# Reshaping an antibody against a DUF3304 protein

The binder covers a surface made mostly of loops, with a few strand residues, where hydrophobic side chains lie beside an aspartate and an arginine. This surface belongs to a DUF3304 domain-containing protein from Hafniaceae, and the binder is an antibody Fv. All structures and binding effects here are computed predictions, with no experiments behind them.

Target: MKKTIVVRNMVMLATLLTSGTVVFGESSSGANLTGVNHTQKEITSFTANGYRGQVGGYTCCVMLPDKWVSGMKVNVEWKSASKITHSFPGYSDEKKYKEWEKNVKDNYVFHSAVVDIPKYSQACDLVIHFLPCDQVKATAACTVYGRGDYPIKETLNIPEPKTCPR

Starting antibody: VH: EVQLQESGPSLVKPSQTLSLTCSVTGDSVTSKEWSWIRKFPGNKLEYMGYILPVGYTVYHPSLKSRISITRDTSKNQHYLQLSSVTTEDTATYYCANTGGDYWGEGTLVTVSA VL: DIVLTQSPATLSVTPGDSVSLSCRASQSVSKYLHWYQQKSHESPRLLIKYATTLESGIPSRFSGSGSGTDFTLSINSVETEDFGMYFCQQFHGYRYTFGGGTKLEIK

Numbering runs sequentially along each chain, not by an antibody scheme. At the outset, heavy-chain CDR-H2 rests against target Val36 and Val144 to Gly146, light-chain CDR-L3 reaches target Tyr58 and Asp125, and both chains bond to target Arg147. Each candidate is built from, and compared with, the baseline, the best design so far.

## Candidate 1

Heavy-chain Val58Asp comes with light-chain Gln27Asn/His92Asn. The valine packs on target Val144, while both light-chain residues graze target Gln122.

Predicted affinity is lower, and no reliable pose emerges. Putting a charge against a hydrophobic side chain may be costly, though the swaps cannot be judged separately.

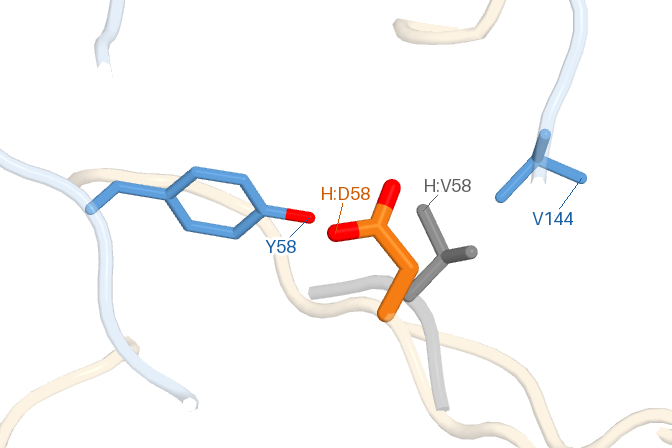
Heavy-chain Val58Asp is overlaid on the baseline pose near target Tyr58 and Val144, with the old side chain gray, the new one orange and target residues blue. Dashes in these pictures mark polar contacts in a single prediction; some don't hold up in repeat predictions, and the text doesn't count them.

## Candidate 2

In heavy-chain Glu33Phe/Gly99Phe, the glutamate being replaced forms a salt bridge with target Arg147, and the glycine has no steady target contact.

This pair lowers predicted affinity and leaves the pose uncertain. Phenylalanine cannot balance the arginine's charge, which offers one explanation; added bulk in CDR-H3 offers another.

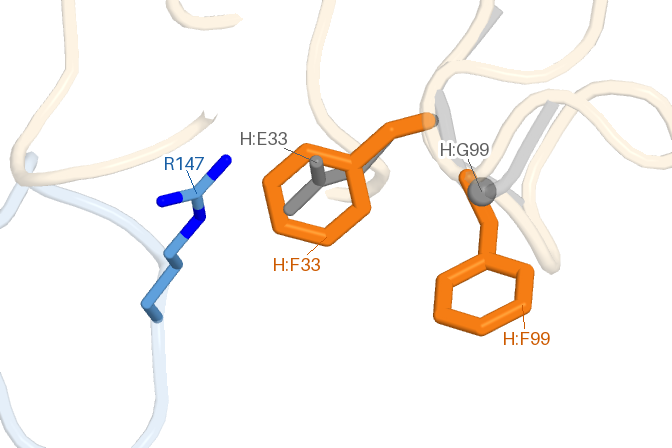
Heavy-chain Glu33Phe/Gly99Phe is overlaid on the baseline pose beside target Arg147.

## Candidate 3

Light-chain Gly93Leu/Arg95Thr/Tyr96Lys rewrites much of CDR-L3. The Gly93 backbone and Tyr96 hydrogen-bond to target Arg147. Arg95 packs on and hydrogen-bonds to target Tyr58, and forms a salt bridge with target Asp125.

Predicted affinity is higher, and these swaps enter the baseline. The pose shifts: light-chain Leu93 packs on target Cys124, Asp125, Cys142 and Thr143, while target Tyr58 meets light-chain Thr95 and bonds to the light-chain Lys96 backbone.

Heavy-chain Tyr50 loses its bond to target Arg147, and heavy-chain Leu52 its packing. In exchange, heavy-chain Val58 packs on target Tyr58, and heavy-chain Tyr56 and Tyr59 bond to the backbone of target Gly35 and Gly56, respectively. New packing and backbone bonds seem to outweigh the lost polar contacts, but no single swap can take the credit.

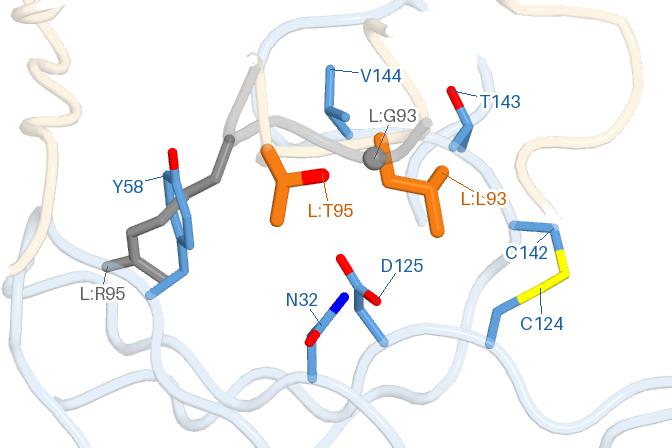
Light-chain Gly93Leu/Arg95Thr is shown near target Tyr58, Cys124, Asp125 and Cys142, with the old binder overlaid on the new pose.

## Candidate 4

Heavy-chain Val58Trp joins light-chain Tyr94Ser/Thr95Glu. The valine and threonine both lean on target Tyr58. The tyrosine packs on target Thr34, Asp125, Val127 and Val144 and hydrogen-bonds to the target Tyr145 backbone.

The result is much lower predicted affinity, without a dependable pose. Serine is probably too short to fill the tyrosine's place, and the other swaps may crowd target Tyr58.

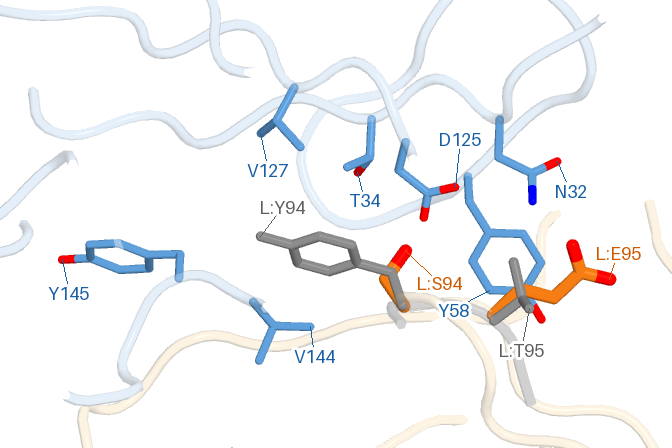
Light-chain Tyr94Ser/Thr95Glu is overlaid on the baseline pose near target Thr34, Tyr58, Val127 and Val144.

## Candidate 5

Heavy-chain Tyr59His is paired with light-chain Thr95Ser. The tyrosine makes a backbone-to-backbone hydrogen bond with target Gly56, and the threonine packs on target Tyr58.

With higher predicted affinity, this becomes the baseline. The serine retains that packing. The histidine keeps the backbone bond, adds hydrogen bonds to target Gln54 and the Gly56 backbone, and packs on target Gly56 and Gly57. Heavy-chain Lys64 loses its hold on the same loop. A polar ring plausibly suits this glycine-rich stretch, although the serine could also be responsible.

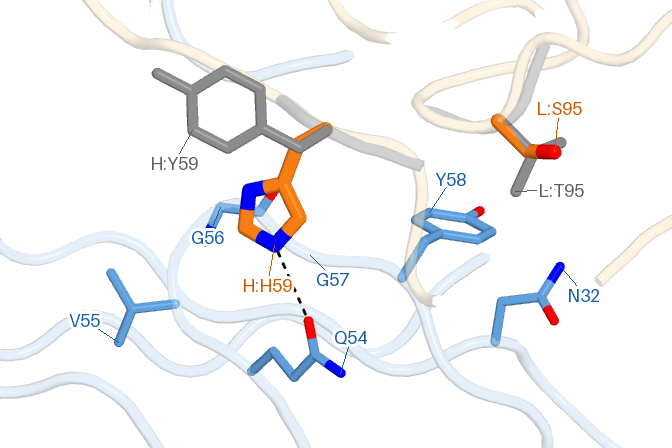
Heavy-chain Tyr59His and light-chain Thr95Ser sit beside target Gln54 to Tyr58.

## Candidate 6

Heavy-chain Thr57Arg/Val58Phe accompanies light-chain Ser95Pro. Both heavy-chain residues only brush target Gly56, and the serine rests on target Tyr58.

Predicted affinity is far lower, and the antibody cannot be placed with confidence. The larger side chains may not fit against the target loop, or proline may distort CDR-L3.

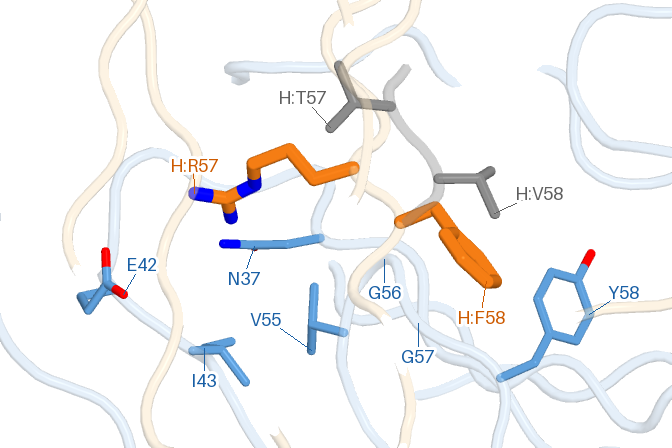
Heavy-chain Thr57Arg/Val58Phe is shown near target Val55 to Tyr58.

## Candidate 7

This candidate combines heavy-chain Glu33Gln with light-chain Leu93Tyr/Tyr94Trp. The glutamate pairs with target Arg147, the leucine covers target Cys124 and Cys142, and the tyrosine reaches target Val127 and Val144.

A much lower predicted affinity follows, with no trustworthy pose. Glutamine keeps the glutamate's shape but removes its charge, while the bigger rings may overfill their sites. Either could explain the loss.

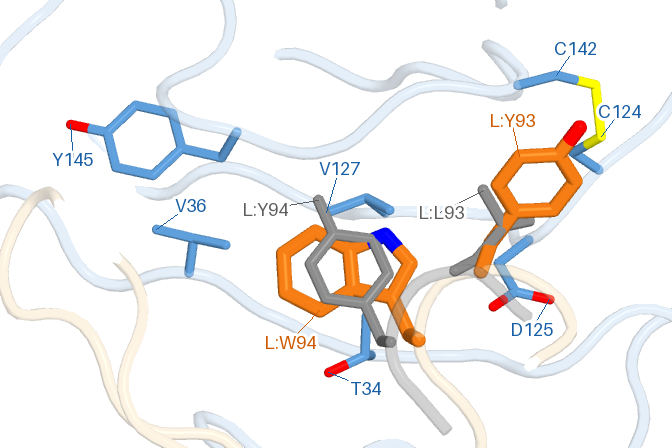
Light-chain Leu93Tyr/Tyr94Trp is shown among target Cys124, Asp125, Val127 and Cys142.

## Candidate 8

The swaps are heavy-chain Leu52Val and light-chain Leu93Asn. The former leucine skims target Val144 and Tyr145; the latter packs on target Cys124, Asp125, Cys142 and Thr143.

Predicted affinity ends up far lower, and the pose is unresolved. Asparagine is near leucine in size but polar, so it may be a poor cover for the cysteines. The valine's share is unknown.

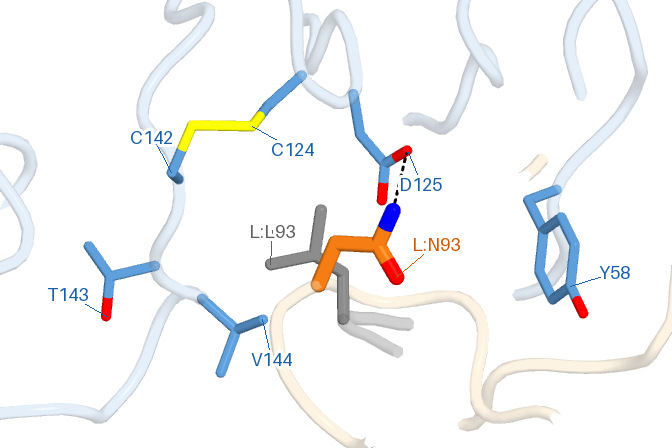
Light-chain Leu93Asn is shown by target Cys124, Asp125, Cys142 and Thr143.

## Candidate 9

Heavy-chain His59Tyr and light-chain Ser95Arg restore two starting residues. The histidine bonds to target Gln54 and Gly56, and the serine packs on target Tyr58.

Together they leave predicted affinity much lower and the pose in doubt. The histidine's extra bonds may be missed, or the long arginine, which fit the original pose, may lack room in the shifted one.

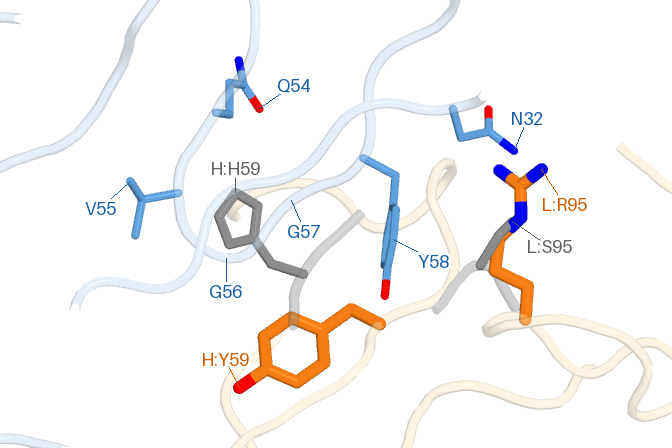
Heavy-chain His59Tyr and light-chain Ser95Arg are shown along target Gln54 to Tyr58.

## Candidate 10

Heavy-chain Leu52Phe/Tyr56Phe is combined with light-chain Leu93Asn. Heavy-chain Leu52 has only glancing contacts, and light-chain Leu93 covers the target cysteines. The tyrosine packs on target Val36, Gly56 and Tyr145 and bonds to the target Gly35 backbone.

Predicted affinity is far lower. Heavy-chain Phe52 packs on target Val144 to Gly146, and heavy-chain Phe56 keeps the tyrosine's packing but loses its bond. The asparagine hydrogen-bonds to the backbone of target Asp125 and Ala141 to Thr143.

These contacts do not readily explain the drop. Perhaps the new bonds fail to repay the cost of stripping water from a polar group.

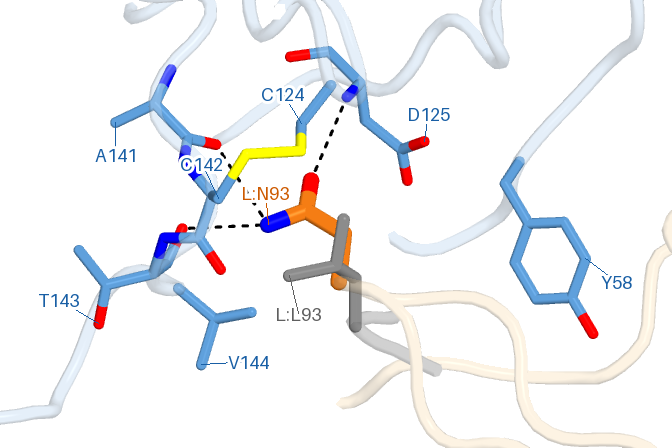
Light-chain Leu93Asn lies against target Cys124, Asp125 and Ala141 to Thr143.

## Candidate 11

Heavy-chain Glu33Lys/Tyr56Phe alters the salt-bridge partner of target Arg147 and the tyrosine bonded to the target Gly35 backbone.

The pair gives much lower predicted affinity and no convincing pose. Lysine would face a like charge, so repulsion is a reasonable suspect, though the missing hydroxyl may also matter.

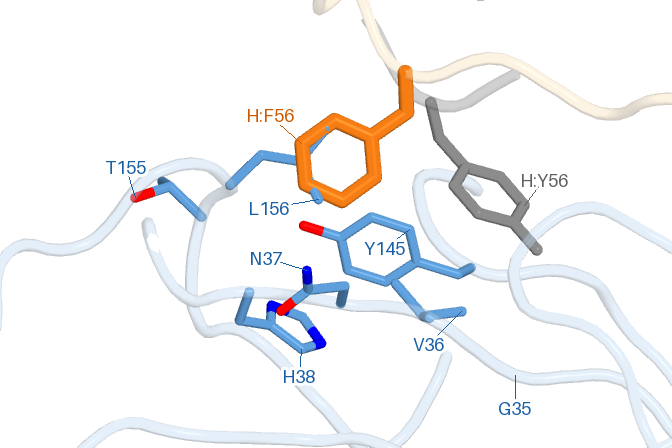
Heavy-chain Tyr56Phe is overlaid on the baseline pose near target Gly35, Val36 and Tyr145.

## Candidate 12

Heavy-chain Val54Thr/His59Tyr replaces a valine that packs on target Tyr145 and Gly146, and the histidine that bonds to target Gln54 and Gly56.

Predicted affinity comes out higher, and both swaps carry forward. The threonine only grazes target Tyr145, Gly146 and Leu156, and the tyrosine keeps just the backbone bond to target Gly56. Meanwhile, heavy-chain Lys64 regains target Val55 and Gly56, and heavy-chain Thr17 packs on target Tyr91.

The swapped residues themselves touch less, so the gain may come from these framework contacts. Since heavy-chain Tyr59 is tolerated here, light-chain Arg95 looks the likelier problem in candidate 9.

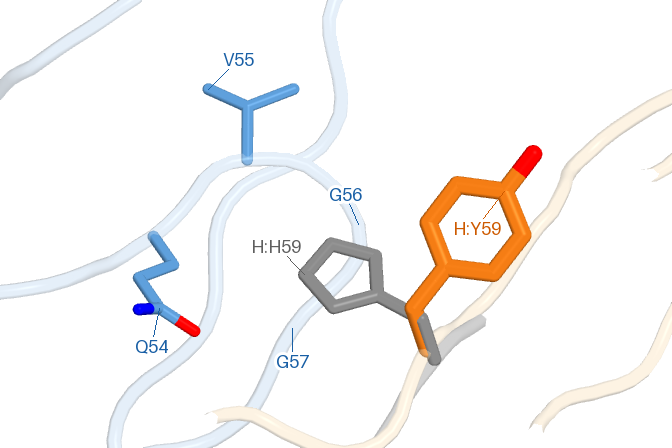
Heavy-chain His59Tyr is shown beside target Gln54 to Gly57.

## Candidate 13

Heavy-chain Tyr56Asp goes with light-chain Leu93Asp. The tyrosine packs on target Val36 and Tyr145, and the leucine on target Cys124, Asp125, Cys142 and Thr143.

Here predicted affinity is far lower, with no credible pose. Both swaps put charge into packing sites, and the light-chain aspartate may also repel target Asp125.

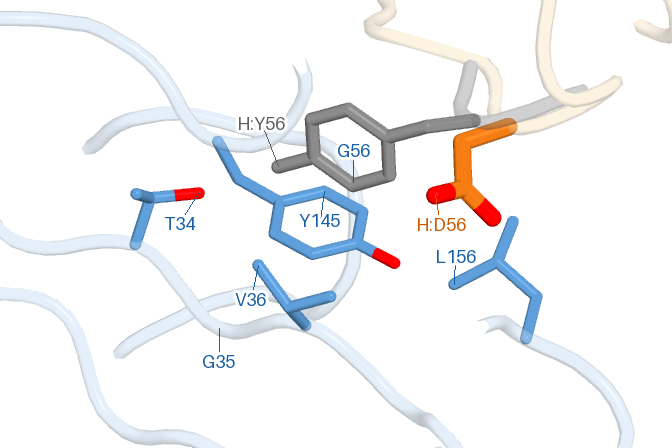
Heavy-chain Tyr56Asp is overlaid on the baseline pose near target Val36 and Tyr145.

## Candidate 14

Heavy-chain Tyr56Leu and light-chain Tyr94Trp each replace a tyrosine. The first lies on target Val36 and Tyr145; the second packs on target Val127 and Val144 and bonds to the target Tyr145 backbone.

Much lower predicted affinity results, and the pose is unsettled. Both newcomers are hydrophobic, which suggests that ring shape or the hydroxyl matters at one or both sites.

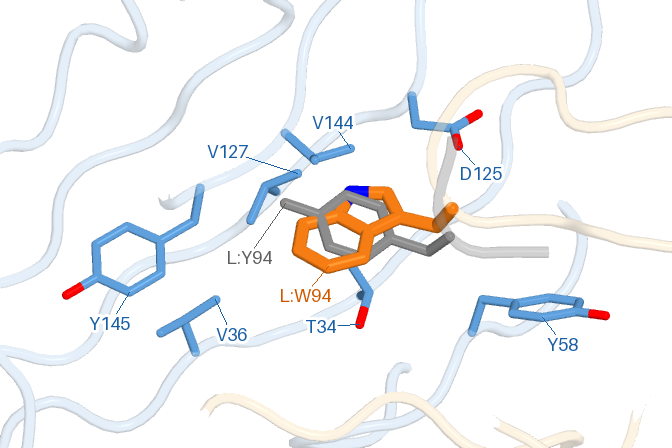
Light-chain Tyr94Trp is shown among target Thr34, Val127, Val144 and Tyr145.

## Candidate 15

Heavy-chain Gly55Lys is tested with light-chain Leu93Tyr. The glycine brushes target Leu156, and the leucine sits on the patch around target Cys124 and Cys142.

Predicted affinity falls far lower. The lysine still only brushes target Leu156. The tyrosine preserves the packing and bonds to target Gln122, and the light-chain Tyr94 backbone gains a bond to target Asp125. However, heavy-chain Thr17, Ser65 and Gln81 lose target Tyr91. The larger ring may nudge the whole antibody, or CDR-H2 may need glycine's flexibility.

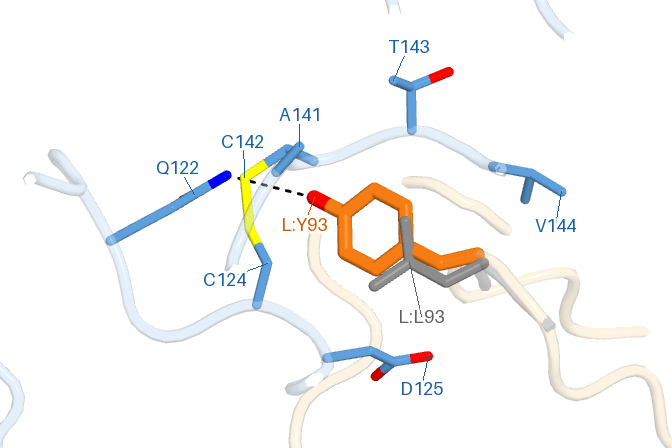
Light-chain Leu93Tyr is shown by target Gln122, Cys124, Asp125 and Cys142.

## Candidate 16

Light-chain Tyr94Leu/Ser95Thr changes the tyrosine spanning target Thr34, Val127 and Tyr145, and the serine against target Tyr58.

Predicted affinity is much lower, and no firm pose is found. An earlier baseline accommodated this threonine, so suspicion falls on the leucine, which lacks tyrosine's reach and hydroxyl.

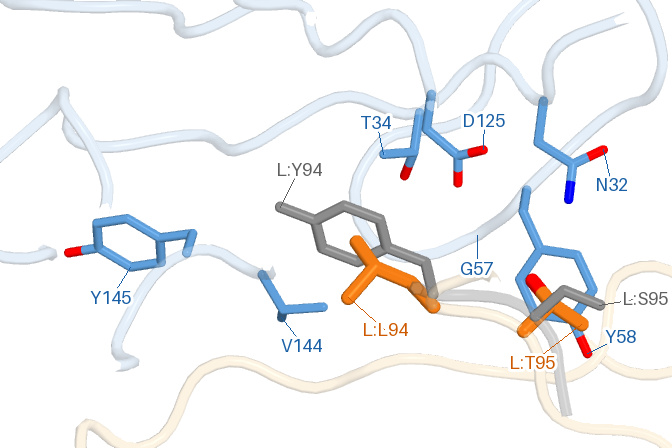
Light-chain Tyr94Leu/Ser95Thr is overlaid on the baseline pose near target Thr34, Tyr58 and Tyr145.

## The resulting design

Candidate 12 is the best overall, with a confidently modelled interface and far higher predicted affinity than the start. Its net changes are heavy-chain Val54Thr and light-chain Gly93Leu/Arg95Ser/Tyr96Lys.

Final antibody: VH: EVQLQESGPSLVKPSQTLSLTCSVTGDSVTSKEWSWIRKFPGNKLEYMGYILPTGYTVYHPSLKSRISITRDTSKNQHYLQLSSVTTEDTATYYCANTGGDYWGEGTLVTVSA VL: DIVLTQSPATLSVTPGDSVSLSCRASQSVSKYLHWYQQKSHESPRLLIKYATTLESGIPSRFSGSGSGTDFTLSINSVETEDFGMYFCQQFHLYSKTFGGGTKLEIK

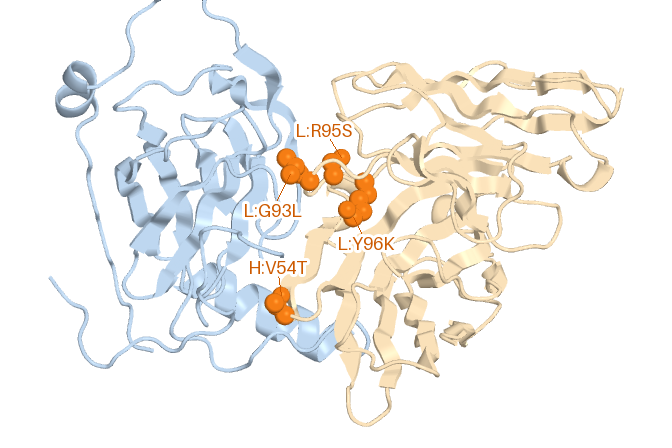
The whole complex has the target in pale blue, the antibody in pale orange and side chains that differ from the start as orange spheres.

## What this target wants

Swaps always came in groups, so preferences at single positions are inferences. In the light chain, the predictions favor a medium hydrophobic side chain, Leu93, over target Cys124 and Cys142. They favor Tyr94 for combining packing with a bond to the target Tyr145 backbone, and a small serine or threonine at position 95 against target Tyr58. Light-chain Lys96 bonds to target Tyr58 through its backbone, but its charge lies near target Arg147 and is not clearly an asset.

In the heavy chain, they favor acidic Glu33 opposite target Arg147, aromatic Tyr56 on target Val36 and Tyr145, and compact Val58 against target Tyr58. Position 59 accepts tyrosine or histidine, both keeping the backbone bond to target Gly56. Framework contacts also appear worth preserving: heavy-chain Lys64 on target Gln54 to Gly56, and heavy-chain Thr17, Ser65, Ser68, Gln81 and Ser83 around target Tyr91.

The predictions argue against removing the heavy-chain Glu33 charge, replacing heavy-chain Tyr56 or light-chain Tyr94, putting polar or bulkier residues in place of light-chain Leu93, and crowding target Tyr58. Extra hydrogen bonds alone are no guarantee of higher predicted affinity.